# Side-chain changes in a minibinder against a COQ10 START domain protein

The target was Coenzyme Q-binding protein COQ10 START domain-containing protein.

Target sequence: MPTIHLTTFIQAPPSRVFDLSRSIDLHRKTMSKYGEEAVGGTRMGLMNLHETVTWKARHLGKNRLLKSKITSLKPPVSFIDEMLEGDFKSFKHEHHFKEVANGTLMIDYLHYEVPYGFLGYAVDRFYLKNYLTALLETRNQGIKAYAETDQWKRVLEGIV

Starting binder sequence: MSKKVKKLLEALKEYLEVLPEGKKSKKAKKVLKRIKKILKKMSEEDVEEFLDLGEKMKDDEEFLRLFALYYLLAVFFDNPKFYKVIKKRFGN

Structure prediction before any mutation:
Amino acid sequence: MPTIHLTTFIQAPPSRVFDLSRSIDLHRKTMSKYGEEAVGGTRMGLMNLHETVTWKARHLGKNRLLKSKITSLKPPVSFIDEMLEGDFKSFKHEHHFKEVANGTLMIDYLHYEVPYGFLGYAVDRFYLKNYLTALLETRNQGIKAYAETDQWKRVLEGIV
Amino acid sequence: MSKKVKKLLEALKEYLEVLPEGKKSKKAKKVLKRIKKILKKMSEEDVEEFLDLGEKMKDDEEFLRLFALYYLLAVFFDNPKFYKVIKKRFGN
Repeated sequence: MPTIHLTTFIQAPPSRVFDLSRSIDLHRKTMSKYGEEAVGGTRMGLMNLHETVTWKARHLGKNRLLKSKITSLKPPVSFIDEMLEGDFKSFKHEHHFKEVANGTLMIDYLHYEVPYGFLGYAVDRFYLKNYLTALLETRNQGIKAYAETDQWKRVLEGIV
Repeated sequence: MSKKVKKLLEALKEYLEVLPEGKKSKKAKKVLKRIKKILKKMSEEDVEEFLDLGEKMKDDEEFLRLFALYYLLAVFFDNPKFYKVIKKRFGN
């Protein structure tokens, strides 16, 4: 089962990074080049335990829907979201946040399966893993940029 | 091997050869248009034959890359014969 593992150092407190990472509003802003739109479930604010969001986005030349749910939430240490509906056979994203001397170490584990046997394996091996890695890197750099500047305030101010 | 399956393999190989120039290059767009036409003309039997060949050749890295490209393009073009055959083979 394919797994993507990313580690991002962010010069900001874990609670700020944690909340930015589960912000629907920030996700929309950082993933704008993919046309990300929350079309169902919780469509603004911070995702909480058992909440769902349905994303519509343009990936690999087509508009796609992904419905995900927060299945674990341990502020400010970790959360997990899992696909309920979408183009994967399975999709589970673990988010971990460790306090370090000068900030937060944000750790991502994305576990996923691609359908259709050898075709799915082939697509992942040559195209999808690289595509998903780049997509996650874009997301993480957006979180870093907001967390390390004044921009986090525009996302989190007024949210308790 | 059917004439359409041979044409598809040839076109997929050519597409991989021209991709370093960029997918928006004149050469890449021309080959992509040809692939679209081939996919439209393939019967369900042609698609089944192509997938059978893929199962046989799945341990060959270069061949596996061609099948990955086929999958992406069949999805990109929303090819109905591909979806119909995939549903039969892999079910739901």

All structures and binding effects described here were predicted by computation rather than measured.

## Leu16 to Tyr

Leu16, in the binder's first helix, only grazed target Tyr127. Changing it to tyrosine was expected to enhance affinity, and this mutant became the best design so far. Tyr16 made a hydrogen bond to target Tyr127, so the gain probably came from a longer side chain bringing a hydroxyl within reach.

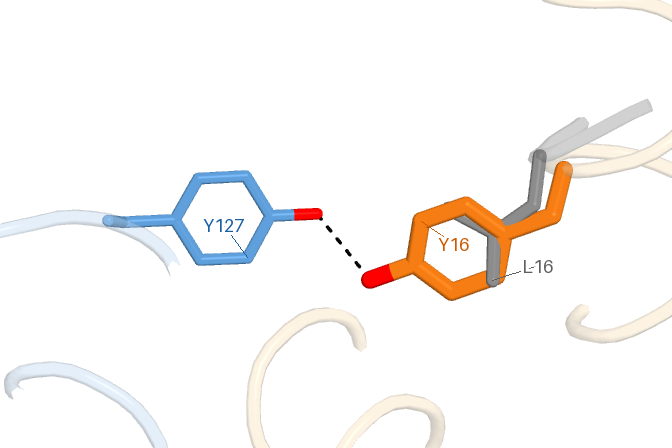
Leu16 to Tyr beside target Tyr127, with the old side chain gray, the new one orange and the target blue. Dashes in these pictures mark polar contacts in a single prediction; the text counts only contacts that most of the models share.

## Gly54 to Tyr and Lys58 to Tyr

Gly54 in binder helix 3 brushed target Phe118, and Lys58 in the following loop lay against the same ring. Putting tyrosine at both positions gave a large predicted loss, and the pair was dropped. The mutant could not be placed reliably on the target. The rings may have crowded target Phe118, but neither can be blamed alone.

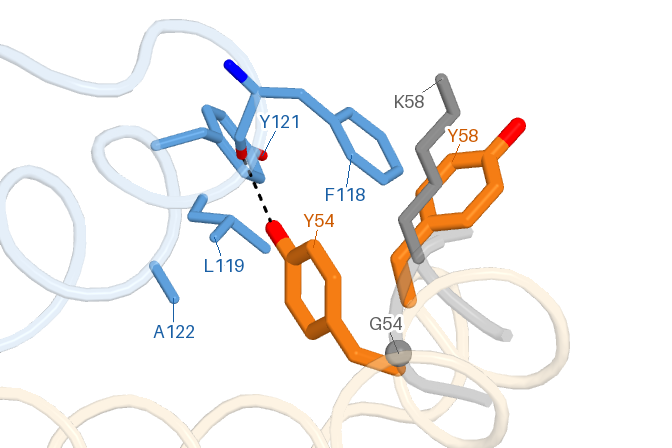
Gly54 to Tyr and Lys58 to Tyr, with target Phe118, Leu119, Tyr121 and Ala122.

## Val75 to Phe

Val75, in binder helix 4, made glancing contact with target Lys62 and Arg64. The phenylalanine mutant was predicted to bind worse and was set aside. Its ring met target Leu60 and Arg64, and binder Phe76 also reached that leucine. The added contact did not help, perhaps because a bulky nonpolar group suited this positively charged patch poorly.

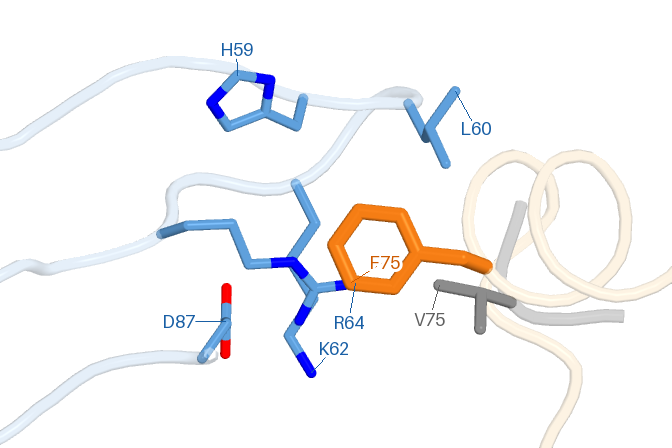
Val75 to Phe, with target His59, Leu60, Lys62, Arg64 and Asp87.

## Phe82 to Gly

Phe82, in binder helix 5, rested against target Leu119. Replacing it with glycine left predicted affinity about the same, and phenylalanine stayed. Gly82 had no lasting contact, but binder Tyr71 picked up target Val114 and Gly120, and binder Val75 reached target Tyr116. These adjustments may have offset the missing ring.

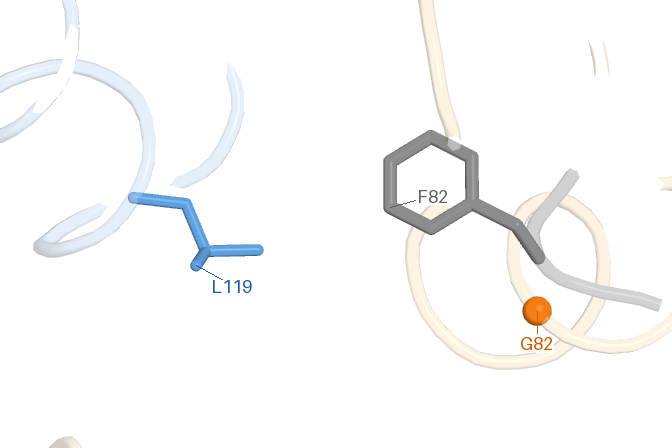
Phe82 to Gly beside target Leu119.

## Tyr16 to Leu and Asp78 to Glu

Binder Tyr16 was hydrogen-bonded to target Tyr127, while Asp78, in a binder loop, scarcely reached target Lys62. Restoring leucine and lengthening the acid was expected to reduce affinity, so neither change was kept. Glu78 formed a salt bridge with target Lys62, but Leu16 lost the hydrogen bond. Given the first mutant, the bridge probably failed to make up for the tyrosine.

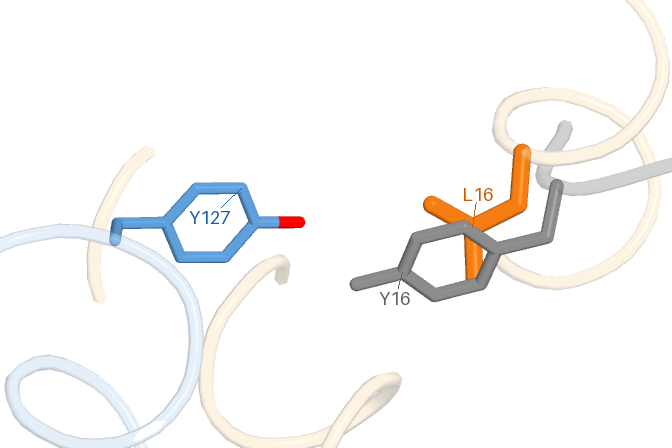
Tyr16 to Leu beside target Tyr127.

## Glu55 to Val

Glu55, in binder helix 3, leaned on target Phe118. Valine here brought a large predicted loss and was rejected. It still touched the same ring, so the contacts did not explain the result. Glutamate's charge or longer, flexible side chain may have mattered.

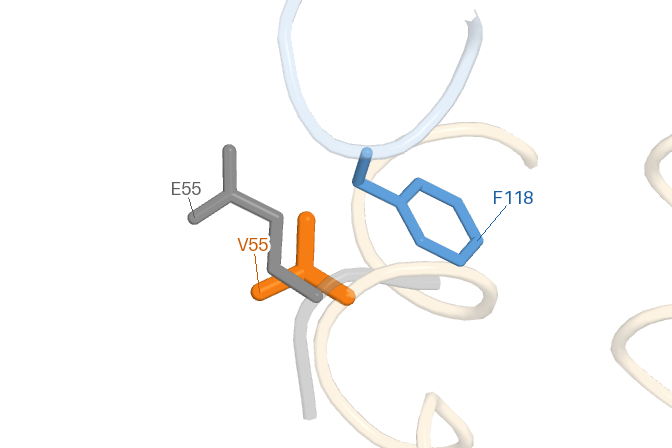
Glu55 to Val beside target Phe118.

## Ala68 to Asn

Ala68, in binder helix 4, nestled among target Ala122, Phe126 and Tyr127. The asparagine mutant was predicted to bind far worse, and alanine remained. Asn68 touched target Val123 in place of Tyr127, and binder Tyr16 lost its hydrogen bond, although binder Leu72 gained target Leu60. A larger, polar amide probably fitted badly in this snug hydrophobic spot.

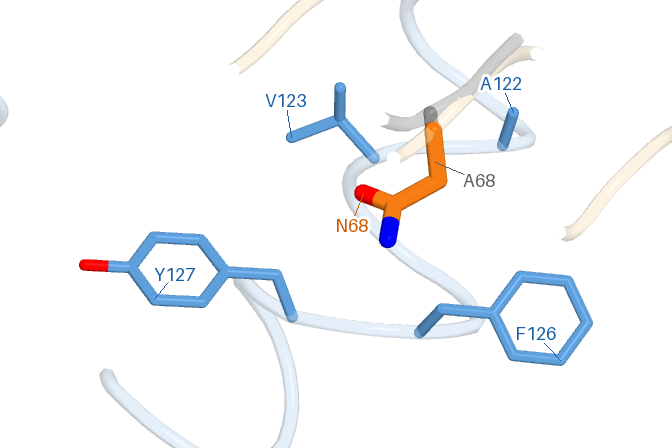
Ala68 to Asn, with target Ala122, Val123, Phe126 and Tyr127.

## Phe90 to Met

Phe90, in binder helix 5, sat against target Tyr116. Methionine was expected to reduce affinity sharply and was not adopted. It kept the same partner, so no lost contact accounted for the drop. A flat, rigid ring may have matched the tyrosine better than a flexible thioether did.

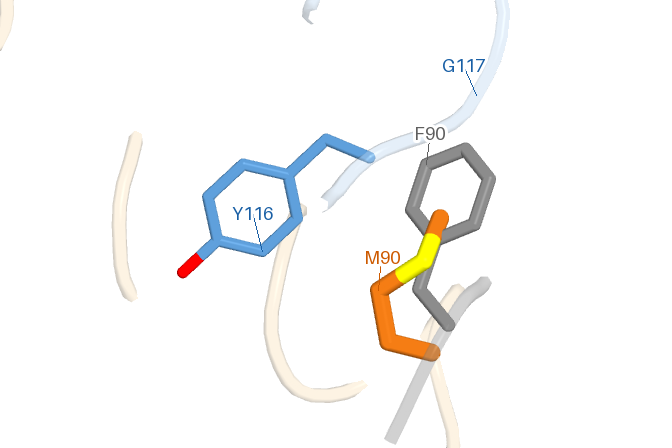
Phe90 to Met, with target Tyr116 and Gly117.

## Arg65 to Leu and Leu72 to Met

Along binder helix 4, Arg65 contacted target Phe126 and Leu72 contacted target Tyr127. The double change gave a large predicted loss and was discarded. Both new residues kept those partners, and Met72 added target Val123, but target Tyr127 lost its hydrogen bond to binder Tyr16 and its contact with binder Ala68. That disturbance, also seen with Asn68, was a plausible cause, though either change could have produced it.

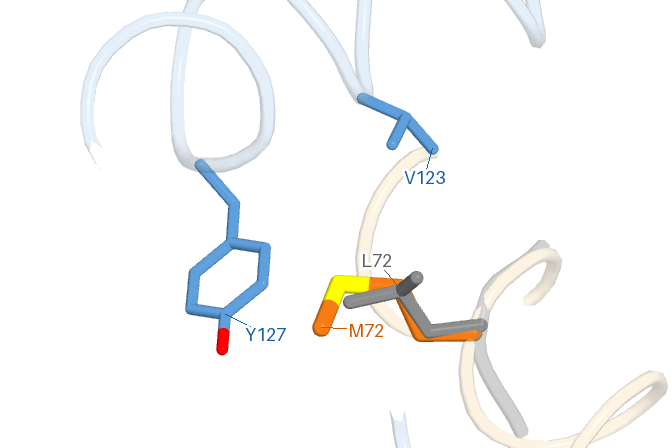
Leu72 to Met, with target Val123 and Tyr127.

## Ile86 to Val

Ile86, in binder helix 5, abutted target Tyr116. Trimming it to valine gave a predicted gain, and Val86 joined Tyr16 in the best design so far. Valine held the same contact, while binder Tyr16 now nestled against target Tyr127 and binder Tyr71 reached target Val114. Removing a carbon may have let the whole binder settle more closely.

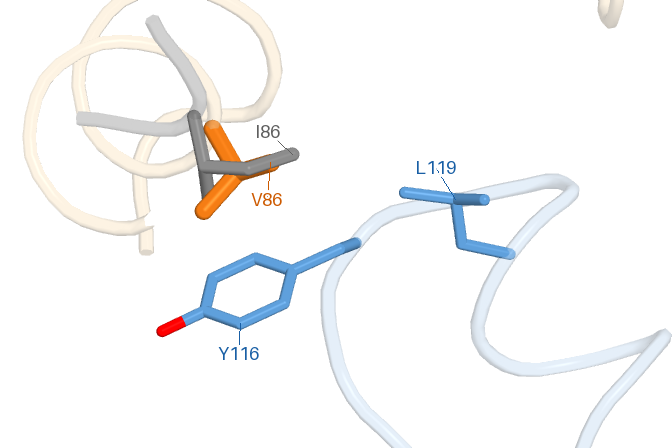
Ile86 to Val, with target Tyr116 and Leu119.

## Phe67 to Leu and Tyr71 to Leu

In binder helix 4, Phe67 covered target Phe118 and Leu119, and Tyr71 spanned target Val114, Tyr116, Leu119, Gly120 and Val123. With leucine at both sites, the mutant was predicted to bind worse and was dropped. Leu67 kept its partners, but Leu71 lost target Val114 and Gly120. Binder Lys58 and Phe82 also parted from target Phe118 and Leu119, respectively. The shorter reach at position 71 may have contributed, although it was not tested alone.

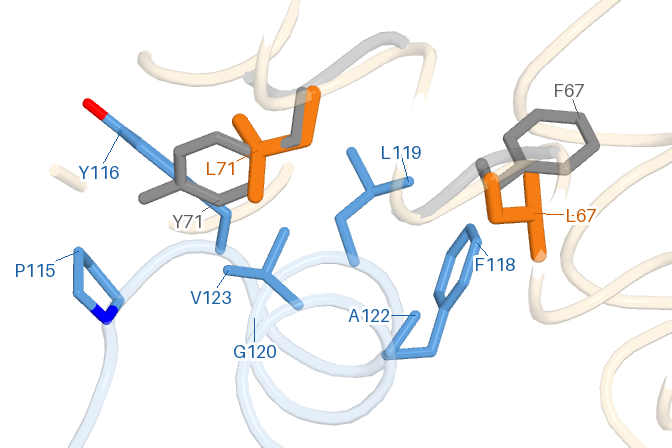
Phe67 to Leu and Tyr71 to Leu, with target residues including Tyr116, Phe118, Leu119 and Val123.

## Glu55 to Pro

Binder Glu55 still lay against target Phe118. Proline in its place was expected to reduce affinity, so glutamate stayed. Pro55 kept the contact, but binder Leu64 shifted from target Tyr121 and Ala122 to Phe118, binder Tyr70 met target Leu119, and binder Tyr16 lost its close packing with target Tyr127. Proline may have distorted helix 3. Like valine, it is uncharged and generally less suited to a helix than glutamate.

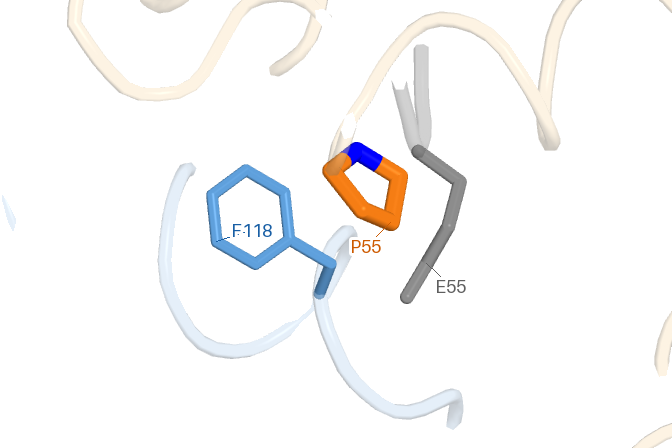
Glu55 to Pro beside target Phe118.

## Gly54 to Ala and Val86 to Thr

Binder Gly54 skimmed target Phe118, and binder Val86 pressed against target Tyr116. Together, alanine and threonine produced a large predicted loss, and neither was retained. Each touched the same partner as before, and binder Asn92 reached target Pro115 and Tyr116. However, binder Phe67 came away from target Phe118 and Leu119, and binder Tyr71 from target Val114. The added methyl may have displaced Phe67, or threonine's hydroxyl may have been costly to bury.

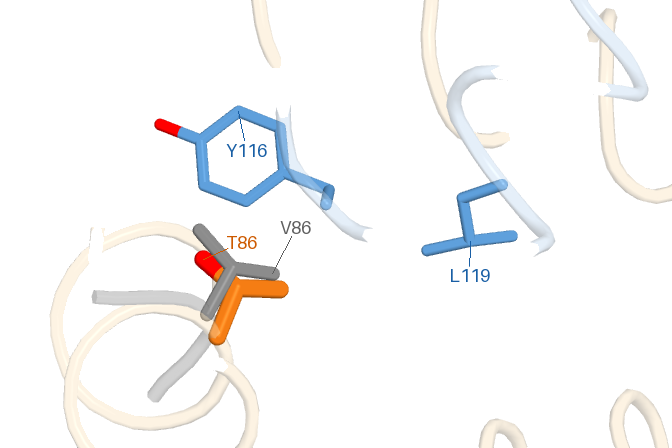
Val86 to Thr, with target Tyr116 and Leu119.

## Ala68 to Arg and Val86 to Leu

Binder Ala68 was enclosed by target Ala122, Val123, Phe126 and Tyr127, while binder Val86 contacted target Tyr116. This mutant was predicted to bind far worse and was rejected. No trustworthy bound arrangement emerged. Since asparagine had already fared badly at position 68, arginine was probably too large and polar, though Leu86 may have contributed.

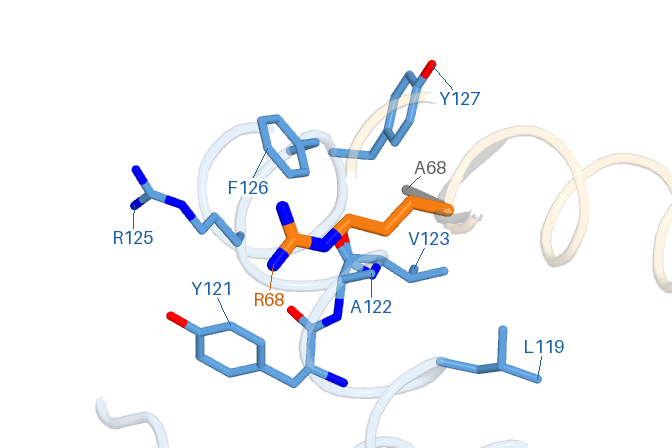
Ala68 to Arg, laid onto the earlier design's pose, with target residues including Ala122, Val123, Phe126 and Tyr127.

## Phe67 to Met and Val75 to Glu

Binder Phe67 lay across target Phe118 and Leu119, while binder Val75 hardly reached target Lys62 and Arg64. The pair of changes was expected to enhance affinity, and both were kept. Met67 preserved the hydrophobic contacts, Glu75 formed a salt bridge with target Arg64, and binder Tyr83 gained a hydrogen bond to target Lys62. Charge pairing was a plausible reason, consistent with the predicted loss for Phe75, but methionine's share could not be separated.

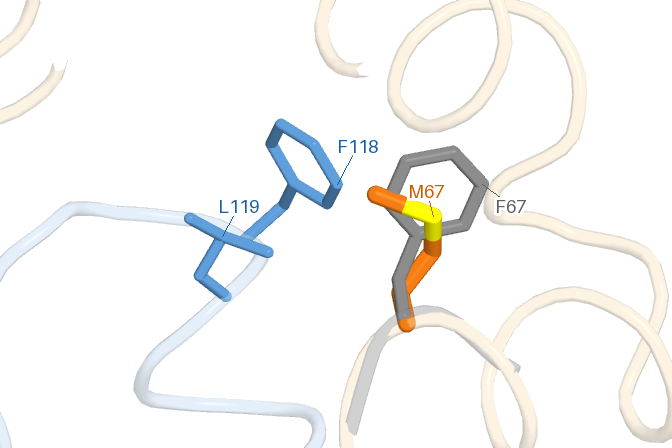
Phe67 to Met, with target Phe118 and Leu119.

## Leu16 to Tyr, Phe67 to Met, Val75 to Glu and Ile86 to Val together

The best design overall carried these four changes. It was predicted to bind far better than the start, with a confidently modelled interface.

Final binder sequence: MSKKVKKLLEALKEYYEVLPEGKKSKKAKKVLKRIKKILKKMSEEDVEEFLDLGEKMKDDEEFLRLMALYYLLAEFFDNPKFYKVVKKRFGN

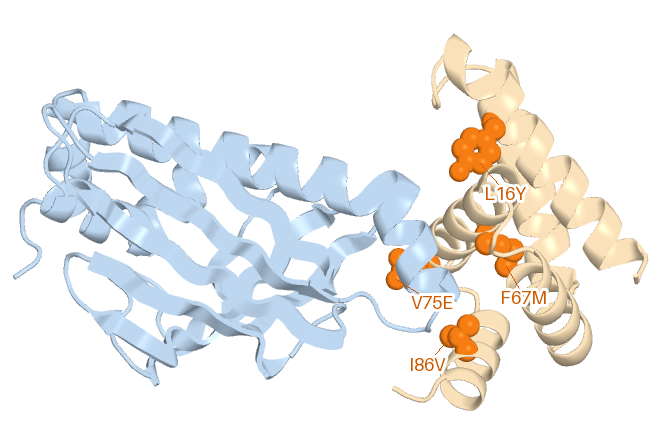
The whole final complex, with the target pale blue, the binder pale orange and side chains that differ from the start as orange spheres.

## What this target wants from a binder

The predictions favored a largely hydrophobic face against the target's stretch from Val114 to Tyr127, with binder helix 4 at its center. That helix offered a small Ala68, a broad aromatic Tyr71, and nonpolar side chains at positions 64, 67 and 72. Target Tyr116 was best served by a compact Val86 and an aromatic Phe90 on the binder, whereas binder Phe82 appeared dispensable.

Around this core, the favored design supplied polar partners: binder Tyr16 for target Tyr127, and binder Glu61, Glu75 and Asp78 for target Arg125, Arg64 and Lys62, respectively. Beside target Phe118, nothing tried improved on binder Gly54, Glu55 and Lys58.

The predictions argued against larger polar residues at binder position 68, valine or proline at 55, phenylalanine at 75 and methionine at 90. Added bulk at 54 also looked unfavorable, though it was tried only in pairs. Extra contacts alone were a poor guide, and every mutant that lost the hydrogen bond to target Tyr127 was predicted to bind worse.